Q: A glutamate sits among mostly nonpolar side chains on a helical face of the target, a thiamine-binding protein domain-containing protein.

The target sequence is MKVELIIPALDNDGSDNSAVIEAAIKSFCKLYGGATVYEASGYWVNDAGHLYEDAVKVLVSAATKKEEAKEQLRGLAREVLAVTDQEAVFLSVGGEAEIIE

The starting nanobody is EVQLLESGGGLVQPGGSLRLSCAASGFPFSKGSMSWVRQAPGKGPEWVSAIDHSGGTTDYADSVKGRFTISRDNSKNTLYLQMNSLRAEDTAVYYCAKDFFIYSNDGDYRGQGTLVTVSS

Structure prediction before any mutation:
């Protein structure tokens, strides 16, 4: 099944998330045997109704054990939150999306 | 400057126990993952265990599962490894390492290590 994790290229203060993304790529390689990474644009609307766009990196791999993969990816998402100013991180396992806060 | 100081090693009989400590300074200890790595004489480094920033996620090499317990005290900037049911093959110099993420495989170990010798 497919596993996905989305990380913004820049933090909200404009600082570079390259180190976070590199560490997440290495984590995917250890946990899932590899990573495919592509660039995308993420869009969201704040509480005041303003539309924002972020450049993001989407990390993709495959896993065979769904519940194990979910716990592994939730753990990685929490680590991303701990070192960034993000309020939430998106992940997906086998088409089941989850927002980690 | 990042400093990691290991302690608690020694000579112990097979089946015995030791508790290793790692005093950390020079970085925000509570924001990073930590690991233990060991190096036996004549061998390359072997990953032993890791723990995430909060202590909520831990993992172990198969060779030590059920015998070793990793823990941390973020208020004391200290990492621990409780080693039980020690075997001759556990003989090594043990190092603690700073990791970006628990699984990022980028362990930064720079201390002197602490020698554990398991012998009759």
């Amino acid at each position: 099944m497919k596993v996905e994790l989305i990380i913004p290229a820049l933090d909200n203060d404009g600082s570079d998330n390259s180190a976070v993304i590199e560490a997440a790529i290495k984590s995917f390689c250890k946990l899932y045997g590899g990573a495919t990474v592509y660039e995308a644009s993420g869009y969201w609307v704040n509480d005041a109704g303003h539309l924002y766009e972020d450049a993001v990196k989407v990390l993709v791999s495959a896993a065979t054990k769904k519940e194990e993969a979910k716990e592994q990816l939730r753990g990685l998402a929490r680590e991303v939150l701990a070192v960034t100013d993000q309020e939430a991180v998106f992940l997906s396992v086998g088409g089941e999306a989850e927002i980690i806060e | 400057e990042v400093q990691l100081l290991e302690s608690g090693g020694g000579l112990v009989q097979p089946g015995g126990s030791l508790r290793l400590s790692c005093a950390a300074s020079g970085f925000p200890f509570s924001k990073g993952s930590m690991s233990w790595v060991r190096q036996a004489p004549g061998k390359g480094p072997e990953w032993v265990s890791a723990i995430d920033h909060s202590g909520g996620t831990t993992d172990y090499a198969d060779s030590v599962k059920g015998r070793f317990t990793i823990s941390r005290d973020n208020s004391k900037n200290t990492l621990y490894l409780q080693m039980n049911s020690l075997r001759a093959e556990d003989t090594a110099v043990y190092y603690c390492a700073k990791d970006f993420f628990i699984y990022s495989n980028d362990g930064d170990y720079r201390g002197q290590g602490t020698l554990v010798t398991v012998s009759s």

How do they meet?

A: Every structure and outcome here is computed, with no experimental confirmation. The glutamate, target Glu79, hydrogen-bonds to binder Ser33 and the backbone of binder Ile102. Nearby, the binder's CDR3 loop lays Phe100 and Phe101 on the nonpolar patch.

Q: What does F100M do?

A: It outperforms the start in silico and becomes the running best. Methionine covers the same target residues as phenylalanine: Ala19, Val20, Ala23 and Val83. Its flexible chain may fit them more comfortably. Elsewhere, binder His53 gains target Arg78, while binder Ile102 loses its packing against target Glu79.

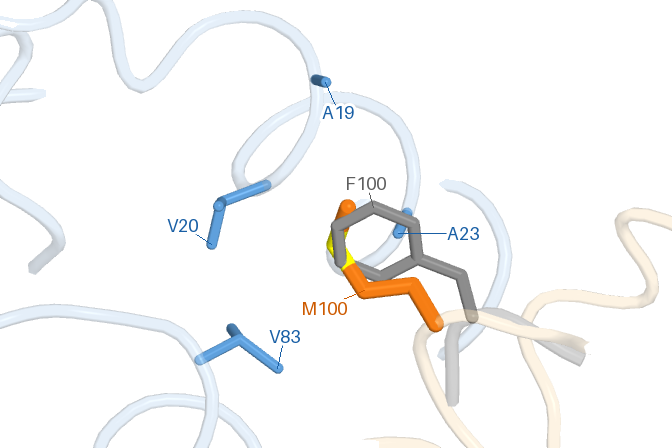
F100M, with the old side chain gray, the new one orange, and target Ala19, Val20, Ala23 and Val83 blue. Each close-up shows one of several predicted models, with close polar atoms joined by dashes; the description keeps to bonds found in a majority of the models.

Q: And S104V, further along CDR3?

A: This mutant underperforms the running best by a wide margin in silico. Valine retains serine's contact with target Ala23 and adds Lys26, but binder Ser33 loses its hydrogen bond. The branched side chain may shift the loop.

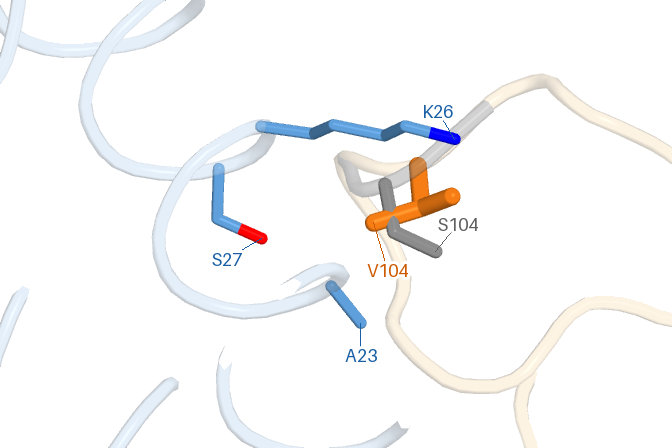
S104V beside target Ala23, Lys26 and Ser27.

Q: What about H53R in CDR2?

A: It is predicted to destabilize the complex greatly. Histidine rests against target Arg78, Glu79 and Ala82, whereas the mutant cannot be placed reliably. A long, positive side chain may be unwelcome near target Arg78.

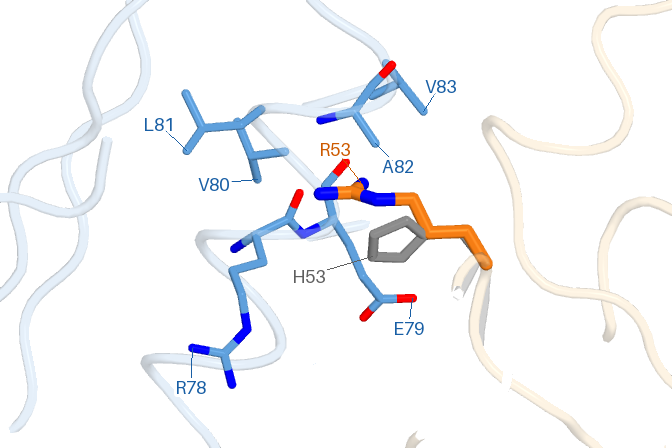
H53R overlaid on the earlier pose, near target Arg78, Glu79 and Ala82.

Q: How does S33R in CDR1 fare?

A: It underperforms badly in silico. Serine hydrogen-bonds to target Glu79, but with arginine the binding geometry is uncertain. Despite the complementary charge, there may be too little room.

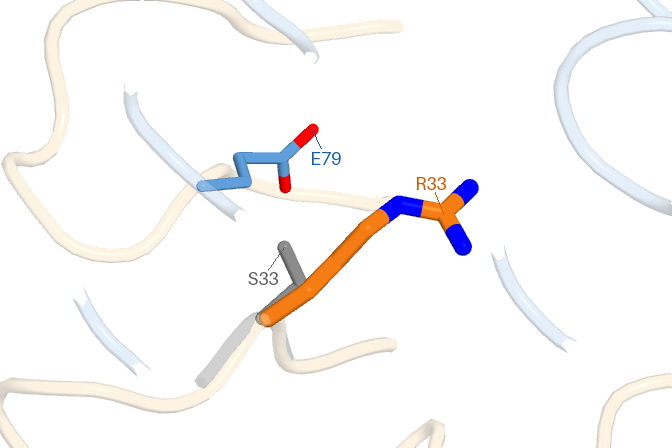
S33R superimposed on the earlier pose, with target Glu79.

Q: And G32Y, next door?

A: It is predicted to stabilize the complex and joins F100M in the running best. Glycine makes no consistent contact, while tyrosine reaches target Val83, plausibly extending the buried nonpolar surface.

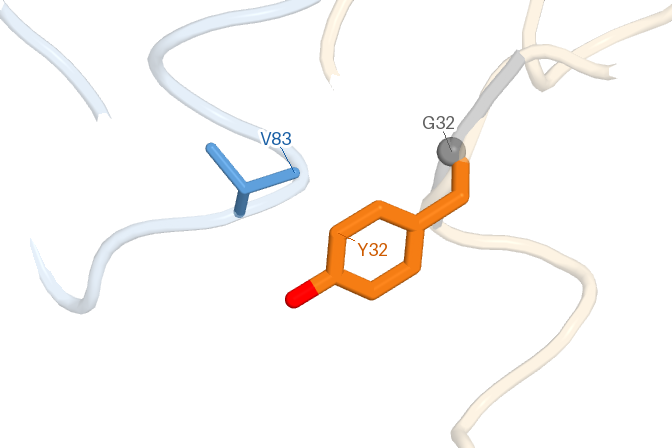
G32Y beside target Val83.

Q: What comes of K31V+Y32W?

A: The pair falls far short of the running best in silico. Binder Lys31 lies against target Ala82, but valine only grazes Ala82 and Val83, and tryptophan loses tyrosine's hold on Val83. The salt bridge from binder Asp106 to target Lys26 also disappears. Either mutation could be responsible.

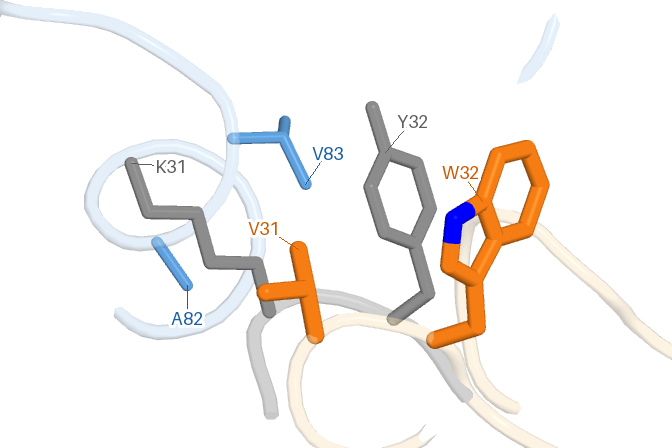
K31V+Y32W with target Ala82 and Val83.

Q: What happens with S33K?

A: Strong destabilization is predicted. Serine's hydrogen bond to target Glu79 gives way to an unresolved arrangement. As with arginine, the side chain may be too long.

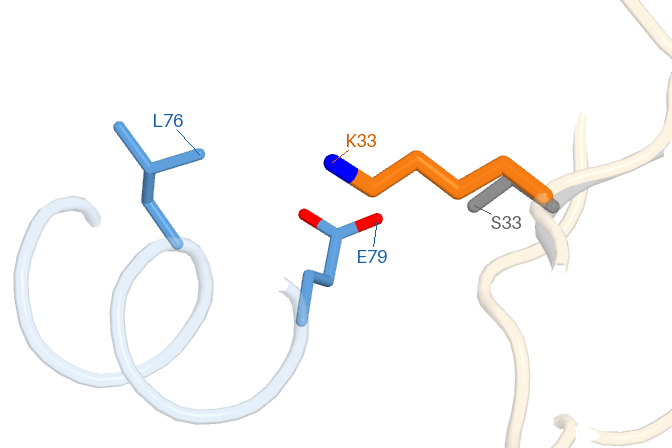
S33K laid onto the earlier pose, near target Leu76 and Glu79.

Q: And F101Y in CDR3?

A: It severely underperforms in silico. Phenylalanine nestles among target Val20, Ala23, Ala24, Leu76, Glu79, Val80 and Val83, while the mutant has no dependable placement. Burying a hydroxyl in this largely nonpolar pocket is probably costly.

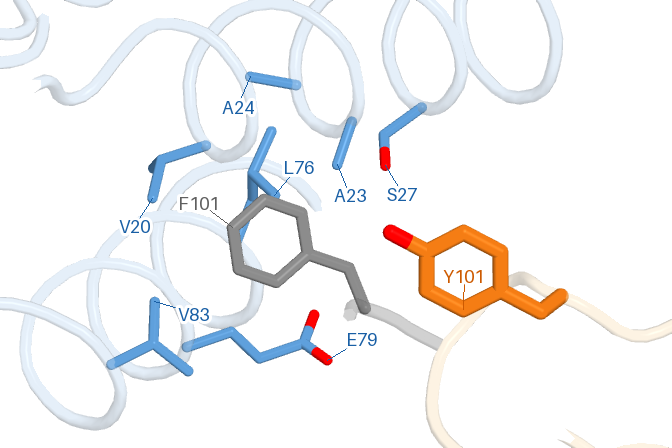
F101Y on the earlier pose, amid target Val20, Ala23, Ala24, Leu76, Glu79 and Val83.

Q: How does S104V do with binder Tyr32 present?

A: It underperforms in silico here too. Serine now touches target Ala23 and has a backbone hydrogen bond with target Ser27. Valine keeps Ala23 and adds Lys26, but that bond goes, as does binder Tyr103's contact with Ser27.

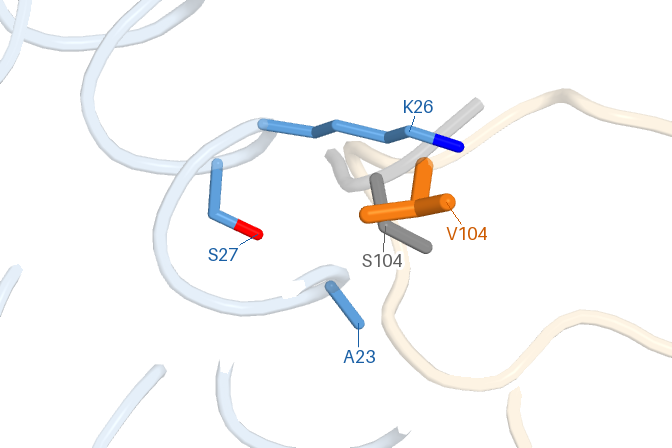
S104V near target Ala23, Lys26 and Ser27.

Q: What about the adjacent mutation Y103N?

A: Predicted stability is about the same, so tyrosine stays. Both side chains lie against target Ser27, Lys30 and Leu31. Lys30 gains a hydrogen bond with the asparagine and a salt bridge with binder Asp59, yet these bring no net benefit.

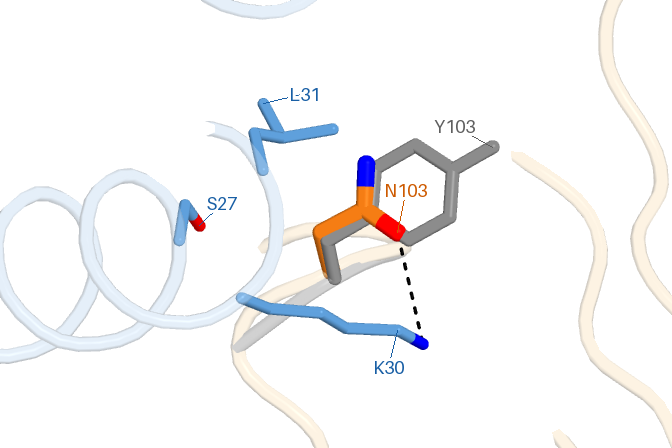
Y103N with target Ser27, Lys30 and Leu31.

Q: And Y103F?

A: It roughly ties the running best in silico and is not kept. Phenylalanine preserves tyrosine's contacts, and binder Asp59 again pairs with target Lys30. The hydroxyl appears dispensable.

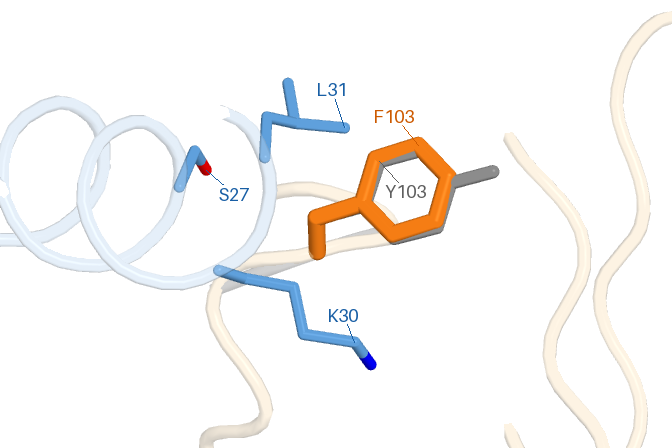
Y103F against target Ser27, Lys30 and Leu31.

Q: What does D52G do in CDR2?

A: It is predicted to destabilize the complex sharply. Aspartate only brushes target Glu79, and glycine has no lasting contact, which hardly explains so large a loss. Aspartate may support the loop's shape.

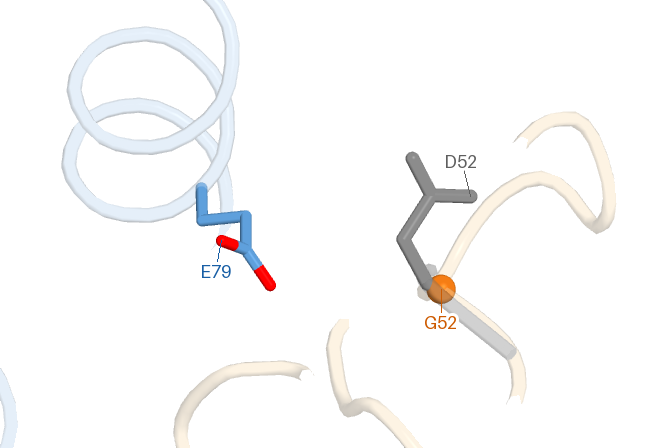
D52G near target Glu79.

Q: How about F29I+Y32G in CDR1?

A: This mutant underperforms heavily in silico. Glycine gives up target Val83, and binder Lys31 loses target Ala82. Neither residue at binder position 29 steadily touches the target, but that mutation could still disturb the loop.

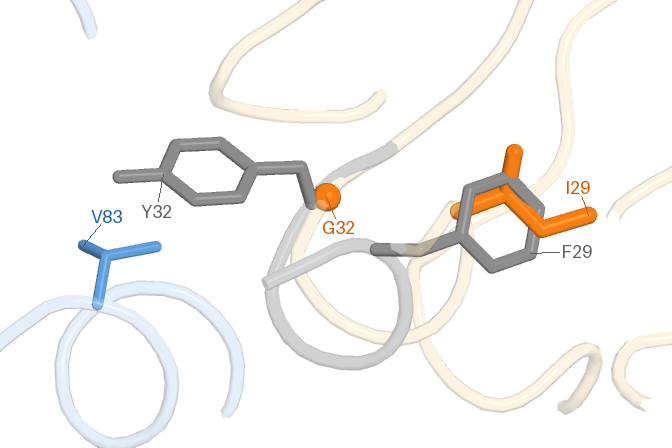
F29I+Y32G with target Val83.

Q: And K31P+D52S?

A: Together they are predicted to destabilize the complex greatly. Beforehand, lysine meets target Ala82 and aspartate skims target Glu79. The mutant's pose is too uncertain to assign contacts or blame.

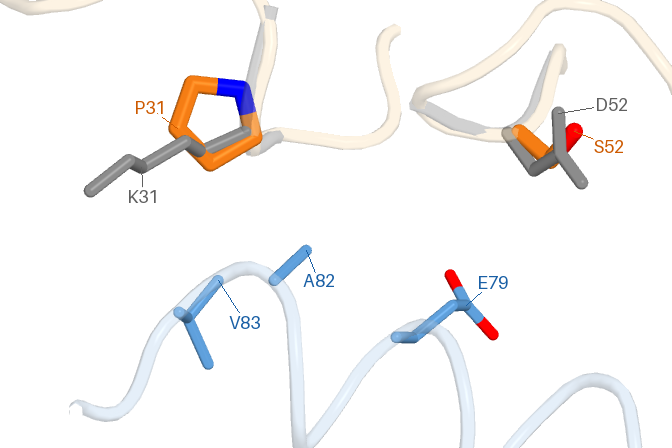
K31P+D52S overlaid on the earlier pose, with target Glu79, Ala82 and Val83.

Q: What is the effect of S104D?

A: It underperforms in silico. Aspartate touches target Lys26 but forfeits serine's contact with Ala23 and backbone bond with Ser27. Together with valine's results, this suggests that a small residue fits better.

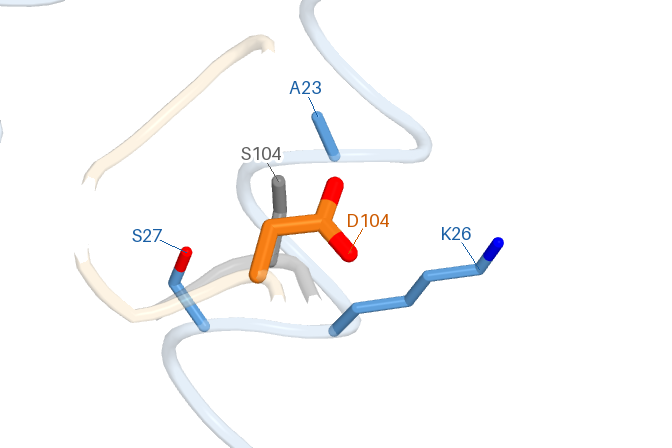
S104D beside target Ala23, Lys26 and Ser27.

Q: What about P28T+S33A in CDR1?

A: The pair outperforms the running best in silico, and both are carried forward. Neither proline nor threonine consistently reaches the target, and alanine trades serine's hydrogen bond to target Glu79 for a faint touch. The contacts do not explain the gain, and neither mutation can be credited alone.

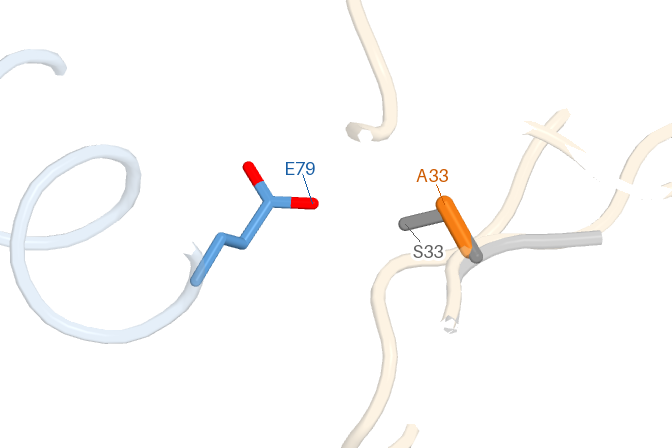
S33A beside target Glu79.

Q: How does Y103N fare on this background?

A: It again leaves predicted stability essentially unchanged and is not adopted. Asparagine keeps tyrosine's partners and hydrogen-bonds to target Lys30, which also pairs with binder Asp59.

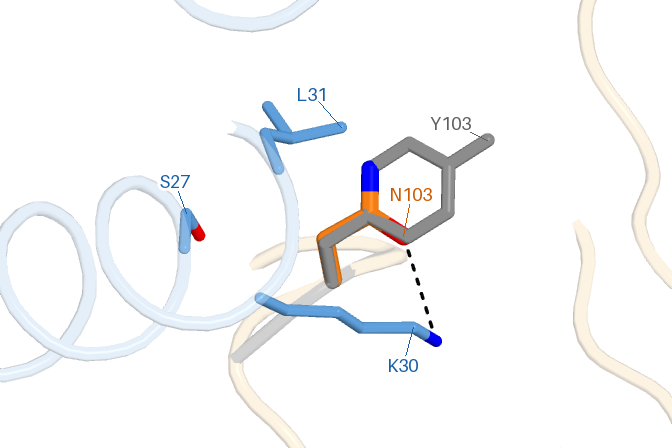
Y103N near target Ser27, Lys30 and Leu31.

Q: And Y103E?

A: It is predicted to destabilize the complex. Glutamate keeps target Ser27 and Leu31, loses Lys30, and sits near Glu79, where like charges probably repel. Binder Phe101 also loses target Val20, and binder Asp106 its salt bridge.

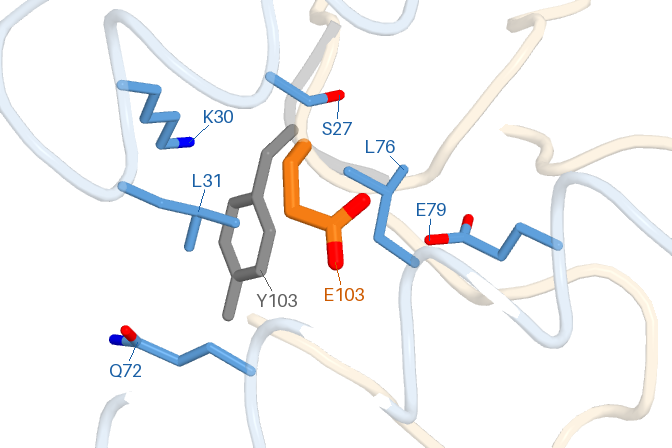
Y103E among target Ser27, Lys30, Leu31 and Glu79.

Q: What does H53R+Y103T do?

A: It underperforms in silico. Arginine keeps target Ala82 but loses histidine's contacts with Arg78 and Glu79. Threonine retains tyrosine's partners and hydrogen-bonds to target Ser27. Binder Asp59 gains its salt bridge, but binder Asp106 loses its own, and binder Phe101 leaves target Val20. Given its result alone, H53R is the likelier cause.

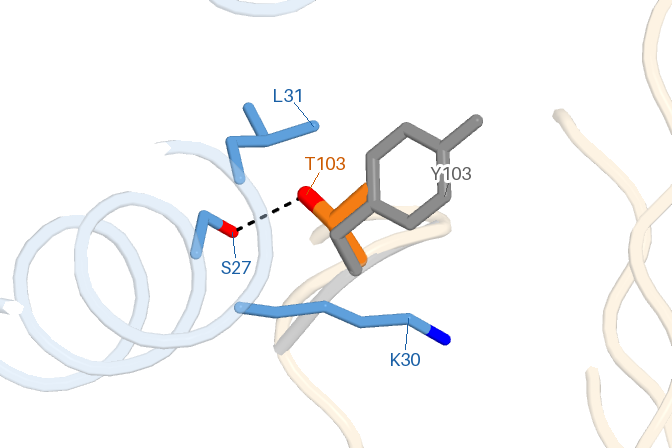
Y103T with target Ser27, Lys30 and Leu31.

Q: Where does that leave the design?

A: The overall best carries P28T+G32Y+S33A+F100M. It far outperforms the start in silico, with a confidently modelled interface.

Its sequence is EVQLLESGGGLVQPGGSLRLSCAASGFTFSKYAMSWVRQAPGKGPEWVSAIDHSGGTTDYADSVKGRFTISRDNSKNTLYLQMNSLRAEDTAVYYCAKDMFIYSNDGDYRGQGTLVTVSS

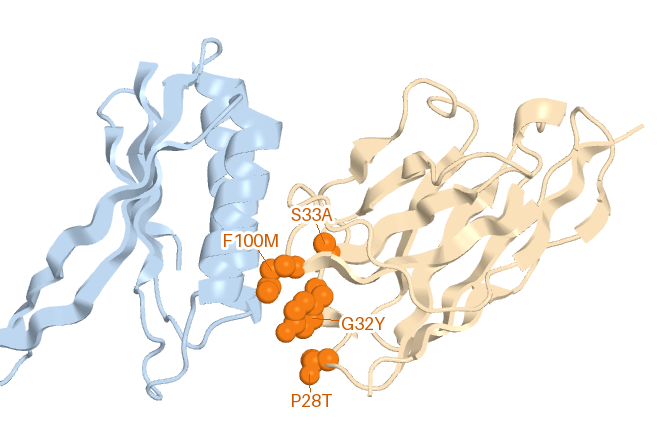
The whole complex, with the target pale blue, the binder pale orange and side chains differing from the start as orange spheres.

Q: What does this target want from a binder?

A: The predictions favor nonpolar coverage of its helices: binder Phe101 at the center, flexible Met100 alongside, and Tyr32 against target Val83. Around these, binder His53 and the Ile102 backbone meet target Glu79, binder Lys31 covers target Ala82, and binder Asp106 pairs with target Lys26.

On the binder, they also favor small residues at 33 and 104, and keeping Asp52 despite its scant contact. Position 103 accepts tyrosine, phenylalanine or asparagine. They disfavor a hydroxyl on the ring at 101, acidic side chains at 103 or 104, and long positive ones at 33 or 53, however inviting the target's glutamate looks.